Changes to a minibinder against a dinitrogenase iron-molybdenum cofactor biosynthesis domain-containing protein

The target is a bacterial dinitrogenase iron-molybdenum cofactor biosynthesis domain-containing protein, possibly a single domain of it.

Target sequence: MKKRNVQRILASFLFLGLLSCATYASSDEAIKIAVAATGQEHDASISRQAAKAPFFLFFDGSGNLSEAVENAARNEPRNAGPIAASFLADQGATLVIAEDYGNKMKQGLDKNHIKYIEKTGAADKAVLEIIEK

Starting binder: DIIVILMIIFLIIEALIELKERTLSILNMAINNRKKRKKKKEEEEEDDDYNDYYDLYDDIRAYLIMLYFAIRRTLRKLIKKIKIVLALA

Computed backbone of the complex, before any changes:
């Protein structure tokens, strides 16, 4: 086997590895803050329990509401926490805000590398308090 | 062209490995939660086989839902990576 062919194969493999790492890192660096909320509006009240909230509000790193999505897990009898955590990971959330969390939800959030914070009040104000720090 | 095909194949393999890891993590979590529930029921001395079957159904359903989200996220990431590769080609 000629050395030039091996070098081209190795360079291609190294380039693929570097490209994959760069796209993976860039995708994971985007800040997306999820708020477990009682309504769809940017100033909706933060829900008492994260896994049972009617909606998740997604804010970008500038504090703008990007999306409001119905919580698919809110009607689950036993496993709302793990399902909600997996849904937040699917949506790309890096931080979640709610008043309280169940142990199963904390476990799911930890597994998916999502930070969680306990706050009350209006969703948009809670997000601004976190960003301004 | 051959280089682009190899890049796409590599991205597909990477996605499959990620999905395997996420699937195993979800399975381990489900197994541990079932062990905790069974231990609690034995301490309470409940004898309700019909409720045990219902609990298993709920756990399987939750596992499938979480797996669905993992697959969807992995596919979305893969599609984004493929679009980047095609844009560079």
């Amino acid at each position: 086997m000629k050395k030039r062919n091996v070098q081209r194969i190795l360079a291609s493999f190294l380039f693929l590895g570097l490209l994959s790492c760069a796209t993976y890192a860039s995708s994971d660096e985007a800040i997306k803050i999820a708020v477990a909320a009682t309504g769809q509006e940017h100033d909706a009240s933060i829900s008492r329990q994260a896994a049972k909230a009617p909606f998740f509000l997604f804010f970008d790193g500038s504090g703008n509401l990007s999306e409001a999505v119905e919580n698919a897990a809110r009607n689950e009898p036993r496993n709302a926490g793990p399902i909600a955590a997996s849904f937040l990971a699917d949506q790309g959330a890096t931080l979640v805000i709610a008043e309280d969390y169940g142990n199963k939800m904390k476990q799911g959030l930890d597994k998916n590398h999502i930070k969680y914070i306990e706050k009350t009040g209006a969703a948009d104000k809670a997000v601004l308090e976190i960003i301004e720090k | 062209d051959i280089i682009v095909i190899l890049m796409i194949i590599f991205l597909i393999i990477e996605a499959l490995i990620e999905l395997k890891e996420r699937t195993l993590s979800i399975l381990n979590m489900a197994i541990n939660n079932r062990k905790k529930r069974k231990k609690k029921k034995e301490e309470e001395e409940e004898d309700d086989d019909y409720n045990d079957y219902y609990d298993l159904y709920d756990d399987i359903r939750a596992y499938l839902i979480m797996l669905y989200f993992a697959i969807r996220r992995t596919l979305r990431k893969l599609i984004k990576k493929i679009k980047i590769v095609l844009a560079l080609a």

All structures and binding outcomes here are computed predictions, not measurements.

1. The variant is N33->D/R37->D, in the binder's first helix. N33 grazes target K104 and Q107, and R37 lies near the like charges of target R78 and K104. N33->D/R37->D is predicted to improve binding greatly. The binder repositions, with D33 forming a salt bridge to target K104 and D37 to target R78. Replacing repulsion with attraction probably explains the gain, though neither change is tested alone. This variant becomes the parent, the best design so far.

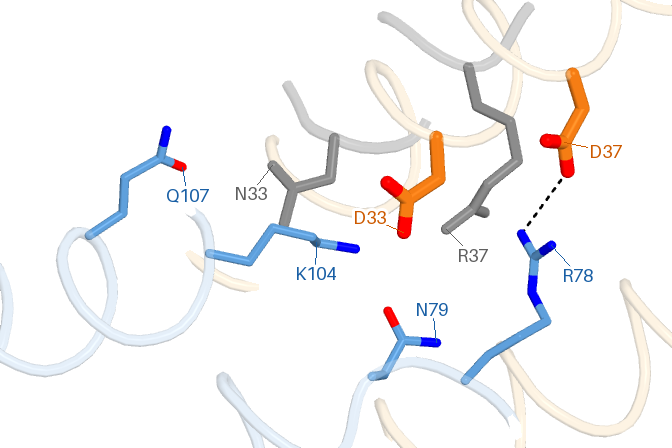
R37->D and N33->D beside target R78, N79, K104 and Q107, with old side chains gray, new ones orange and target residues blue. Throughout, dashed lines are the polar contacts of just the one model drawn; a bond that most other predictions lack is treated as absent in the text.

2. R73->S changes a second-helix arginine that rests against target A89 and D90 and hydrogen bonds to the A89 backbone. Predicted consequence of R73->S: weakened binding. Serine keeps only the D90 contact, and binder R22 loses its hydrogen bond to the target K111 backbone. These losses may matter in this parent, without establishing a general need for arginine here. The parent stays.

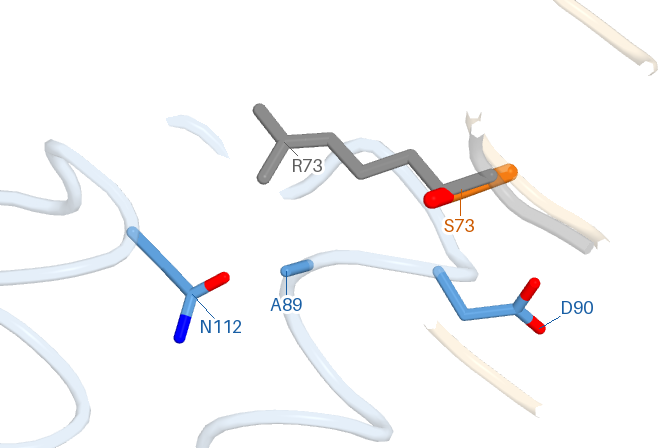
R73->S with target A89, D90 and N112.

3. The changes are D37->K/A62->T/I71->V/A87->K. D37 pairs with target R78, A62 sits against target N79 and I83, and I71 and A87 make no lasting contact. When introduced into this binder, the set is predicted to impair binding severely. No reliable binding arrangement emerges. Lysine at 37 would restore a positive charge beside target R78, a plausible but unisolated cause. The set is dropped.

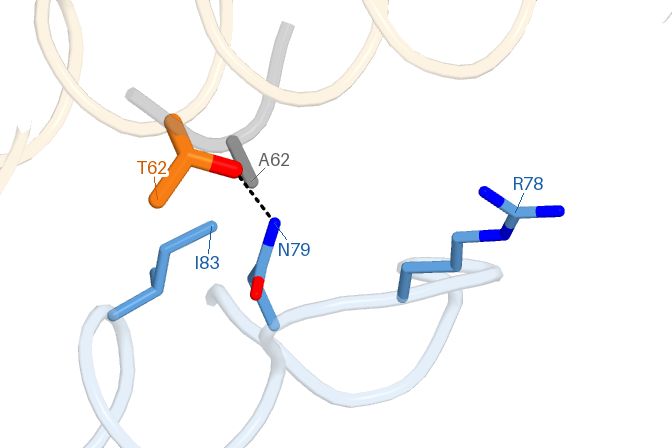
A62->T with target R78, N79 and I83.

4. D59->S replaces a second-helix aspartate that forms a salt bridge with target R78 and a hydrogen bond with target N79. D59->S weakens predicted binding drastically. The binder can no longer be placed on the target with confidence. Serine is shorter and uncharged, so the result suggests that the carboxylate anchors the binder to this target loop. D59 is retained.

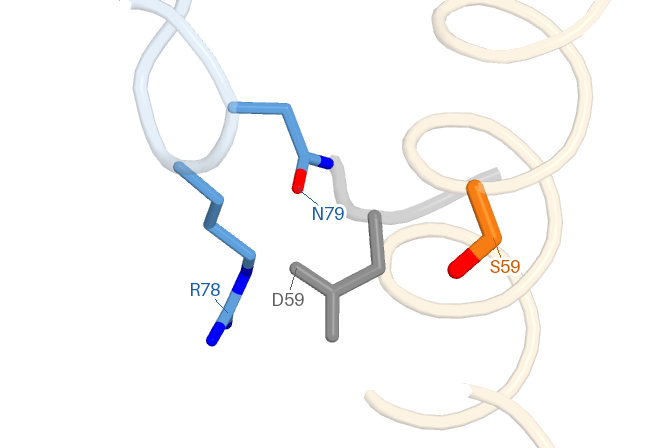
D59->S with target R78 and N79.

5. The variant is M29->A/R73->K. M29, in the first helix, lies against target P82, while R73 contacts target A89 and D90. Expected consequence of M29->A/R73->K: weakened binding. K73 still reaches both target residues, but A29 leaves P82 and only brushes target K111. Binder D33 stays against target K104 without its salt bridge. Lost nonpolar contact at 29 may contribute, although the changes cannot be separated. Neither is kept.

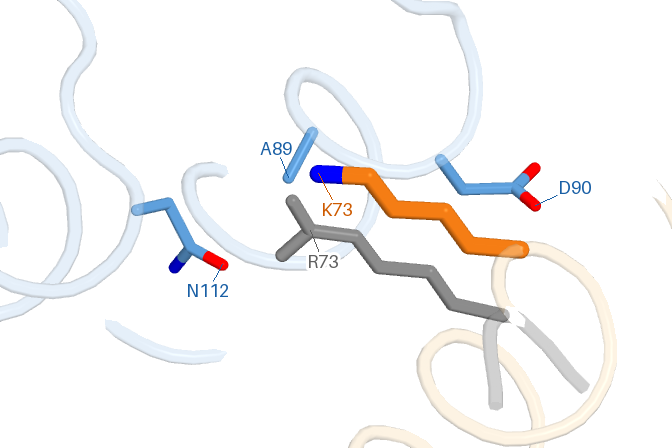
R73->K with target A89, D90 and N112.

6. M29->E puts an acid in place of the methionine touching target P82. When introduced into this binder, M29->E greatly impairs modelled binding to the target. The binder moves, and E29 makes only glancing contact with target K111. Binder D33 loses its salt bridge to target K104, and binder R22 its hydrogen bond to the K111 backbone. A carboxylate is probably a poor substitute for methionine against a nonpolar proline ring. M29 stays.

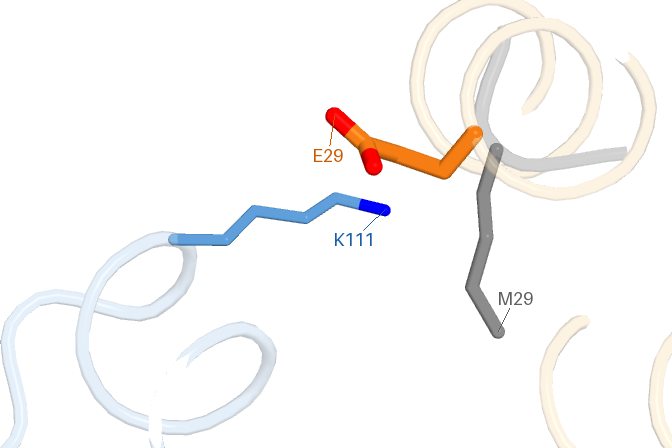
M29->E with target K111, the old binder superimposed on the new pose.

7. The changes are I17->K/M29->E/D37->R/A62->S. I17 has no stable target partner, M29 touches target P82, D37 pairs with target R78, and A62 meets target N79 and I83. The combination is predicted to weaken binding sharply. E29 forms a salt bridge with target K111, and S62 hydrogen bonds to target N79 and the R78 backbone. However, the contacts with P82 and I83 at these positions disappear, and R37 again faces target R78 and K104. The new polar bonds apparently cannot offset those costs, and the parent stands.

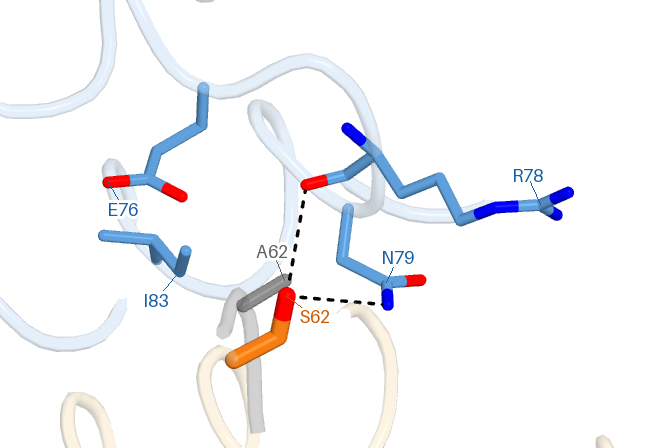
A62->S with target E76, R78, N79 and I83.

8. D59->E/A62->E alters the second helix, where D59 holds target R78 and N79, and A62 fits against target N79 and I83. Computed consequence of D59->E/A62->E: greatly weakened binding. E59 hardly reaches R78. E62 spreads along the target loop, hydrogen bonding to N79 and the backbone, but brings its charge close to target E76. Loss of the aspartate's bonds and the new repulsion could each outweigh the added contact. Both changes are discarded.

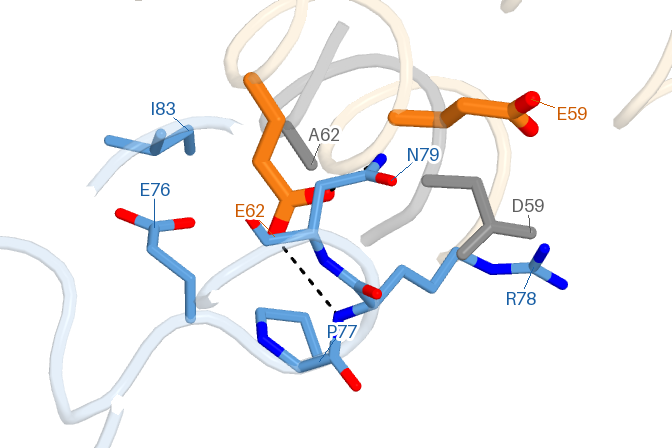
A62->E and D59->E with target E76, P77, R78, N79 and I83.

9. D55->N removes the charge from a second-helix residue that lies against target R78 and forms a salt bridge with it. When introduced into this binder, D55->N is predicted to improve binding to the target. N55 keeps the contact without the salt bridge, and the binder resettles with its I3 against target F13. The contacts do not fully explain the gain. Since binder D37 and D59 already pair with R78, another acid may be surplus. This variant is the new parent.

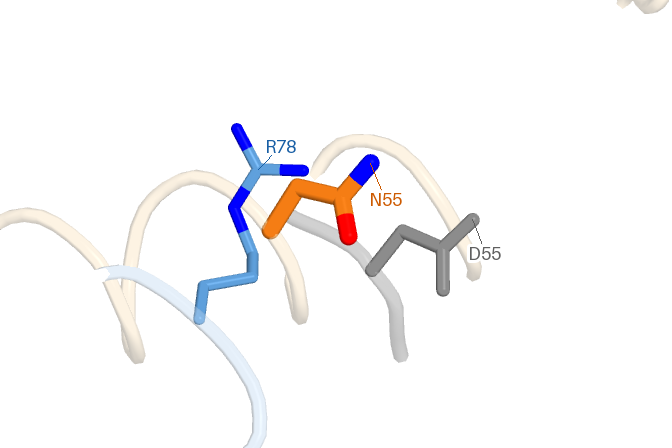
D55->N with target R78.

10. The variant is R22->Y/D37->N/F69->W/I84->Y. R22 hydrogen bonds to the target K111 backbone, D37 pairs with target R78, F69 covers target S86, F87 and D90, and I84 has no steady partner. These changes weaken predicted binding greatly. W69 extends to target A72 and I83, but Y22 only leans on K111, and neither N37 nor Y84 holds a contact. The lost polar bonds may be responsible, so tryptophan's own effect is unresolved. The parent is unchanged.

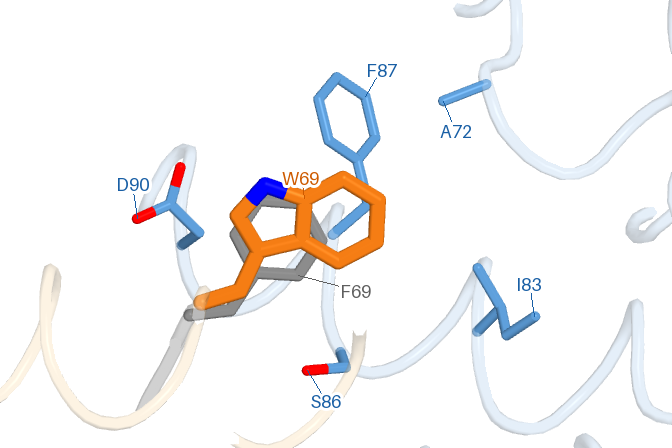
F69->W with target A72, I83, S86, F87 and D90.

11. The changes are D33->Q/D59->E/A62->N/K81->L. D33 pairs with target K104, D59 bonds to target R78 and N79, A62 touches target N79 and I83, and K81 rests on target Y24. Predicted consequence of this set: severely weakened binding. The model finds no convincing complex. Removing the charge at 33 and enlarging the residues at 59 and 62 could disturb both helices' hold, but no single cause is isolated. None is carried forward.

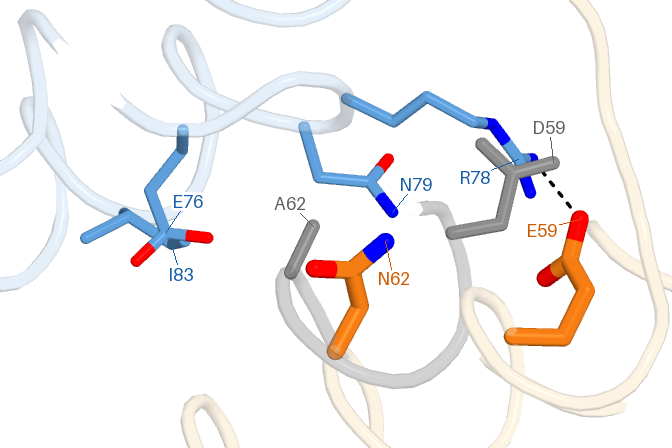
A62->N and D59->E with target E76, R78, N79 and I83.

12. The variant is I17->F/S25->E/M29->E/A62->T. I17 has no regular contact, S25 hydrogen bonds to target K111, M29 touches target N79 and P82, and A62 meets target N79 and I83. When introduced into this binder, the set is expected to impair binding greatly. The binder shifts: E29 pairs with target K111, E25 disengages, and binder D33 loses target K104. T62 keeps alanine's partners and adds a hydrogen bond to N79. M29->E is a likely contributor, given its result alone. The parent stays.

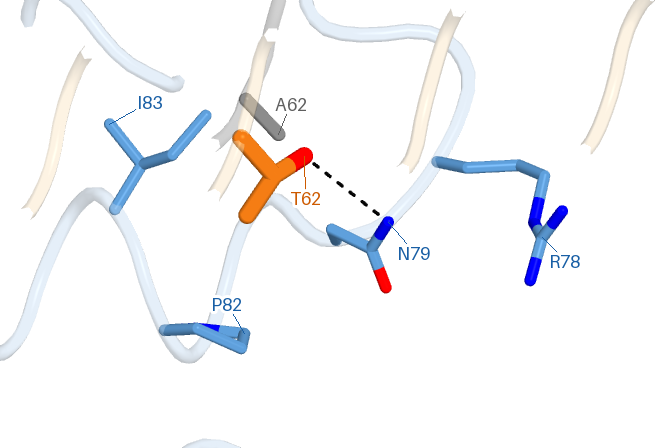
A62->T with target R78, N79, P82 and I83.

13. M29->F puts an aromatic ring in place of the methionine lying across target N79 and P82. M29->F is predicted to weaken binding. F29 keeps P82 but loses N79. Nonpolar character alone seems insufficient, and a flexible chain may follow this surface better than a rigid ring. Methionine is retained.

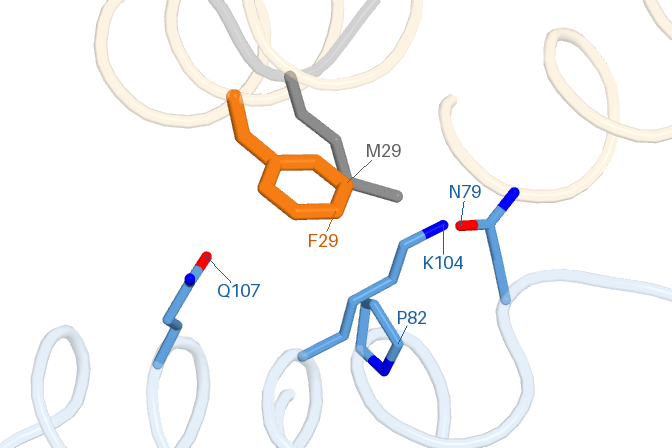
M29->F with target N79, P82, K104 and Q107.

14. The changes are I3->A/S25->D/D58->Q/R73->A. I3 touches target I9 and F13, S25 hydrogen bonds to target K111, and D58 lies against target P77. R73 contacts target A89 and D90, with hydrogen bonds to target N112 and the A89 backbone. Modelled consequence of this set: strengthened binding. The binder adjusts its position, with D25 against K111, Q58 still on P77, and binder F69 now reaching target A72. A3 and A73 only skim the target.

The contacts offer no clear explanation. An acid near target K111 and less negative charge near target E76 might help, but no change can be credited alone. Despite the R73->S result, arginine at 73 appears dispensable in this combination. The variant becomes the parent.

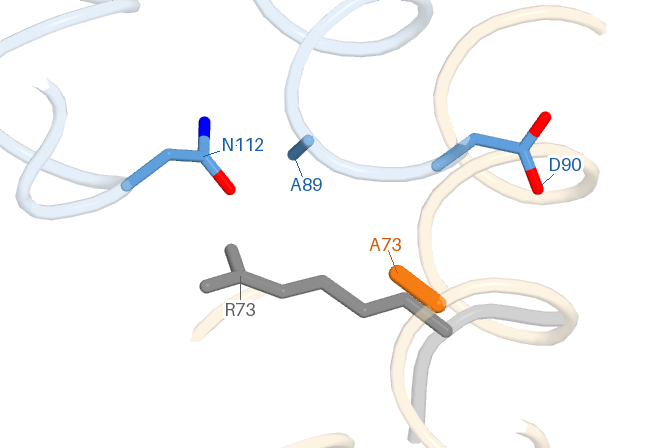
R73->A with target A89, D90 and N112.

15. The variant is L11->I/D59->P/F69->L/L88->T. L11 lacks a steady partner, D59 bonds to target R78 and N79, F69 covers target A72, S86, F87 and D90, and L88 grazes target L19 and T23. When introduced into this binder, the set severely impairs predicted binding. No dependable placement is found. Proline removes the carboxylate at 59 and may distort the helix, which could account for the result whatever leucine does at 69. The parent stands.

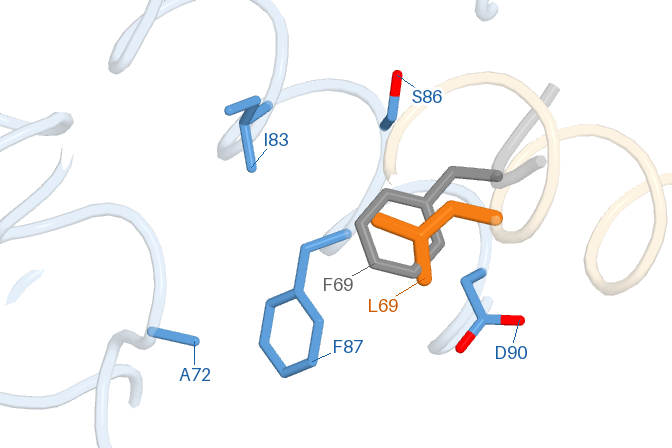
F69->L with target A72, I83, S86, F87 and D90.

16. I17->R/R61->K changes a first-helix residue with no stable target contact and a second-helix arginine paired with target E76. The pair has essentially no effect on predicted binding. R17 remains unengaged, K61 keeps the salt bridge, and binder Q58 gains contact with target R78. Either positive side chain seems to serve at 61. The parent is kept.

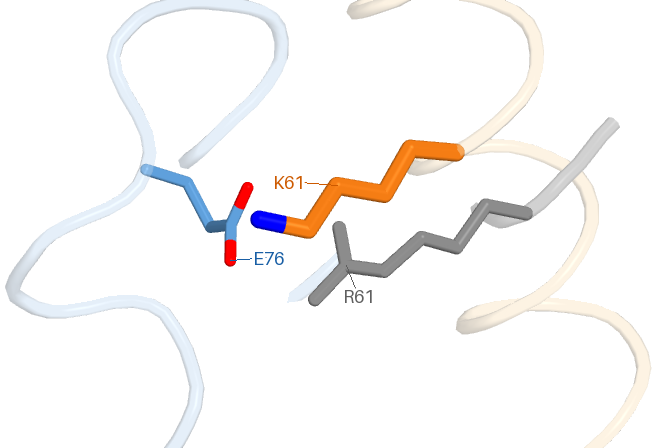
R61->K with target E76.

17. The variant is R61->K/I84->T. R61 pairs with target E76, and I84, late in the second helix, touches target T23 and S27. Predicted consequence of R61->K/I84->T: roughly preserved binding. K61 again holds the salt bridge, while T84 keeps T23 and loses S27, suggesting that the latter contact adds little. Neither change is adopted.

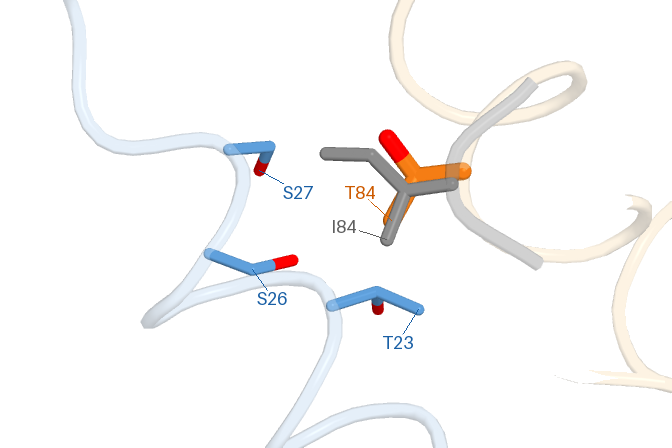
I84->T with target T23, S26 and S27.

The best design is variant 14, which carries I3->A/S25->D/N33->D/R37->D/D55->N/D58->Q/R73->A. It is predicted to bind far better than the starting binder, with a confidently modelled interface.

Final binder: DIAVILMIIFLIIEALIELKERTLDILNMAINDRKKDKKKKEEEEEDDDYNDYYNLYQDIRAYLIMLYFAIRATLRKLIKKIKIVLALA

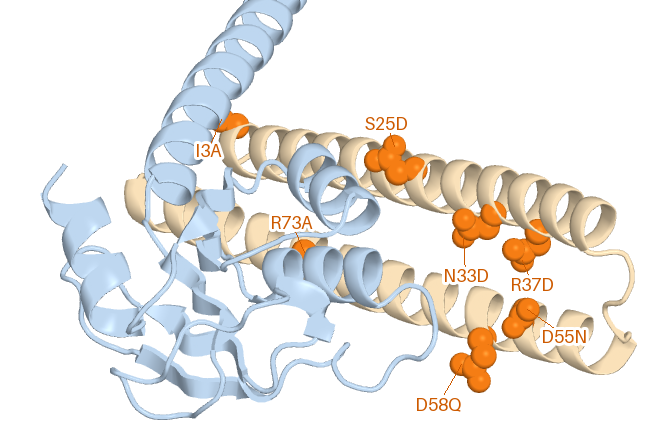
The final complex, with the target pale blue, the binder pale orange and side chains that differ from the start shown as orange spheres.

The predictions favor a binder that matches the charges in and around the target's E76 to N79 loop. Aspartate at binder 59, bonded to target R78 and N79, has the clearest support. Aspartates at binder 33 and 37 suit target K104 and R78, and either arginine or lysine at 61 suits target E76. At binder 55, neutral asparagine is favored over another acid.

Beside the loop, the predictions favor flexible, nonpolar methionine at binder 29 against target P82, and retain small alanine at 62 against target N79 and I83, although 62 is never changed alone. Binder I65, M66 and F69 cover the target helix from P82 to D90, and binder R72 and R76 bond to target D90. Binder L6 and M7 meet target L16, and R22 and D25 meet target K111. These are modelled contacts whose individual value is untested.

The predictions argue against replacing binder D59, placing a positive charge at 37, or putting glutamate or phenylalanine at 29. They also disfavor trading established contacts for new polar ones, since several variants gain hydrogen bonds or salt bridges and still fare much worse.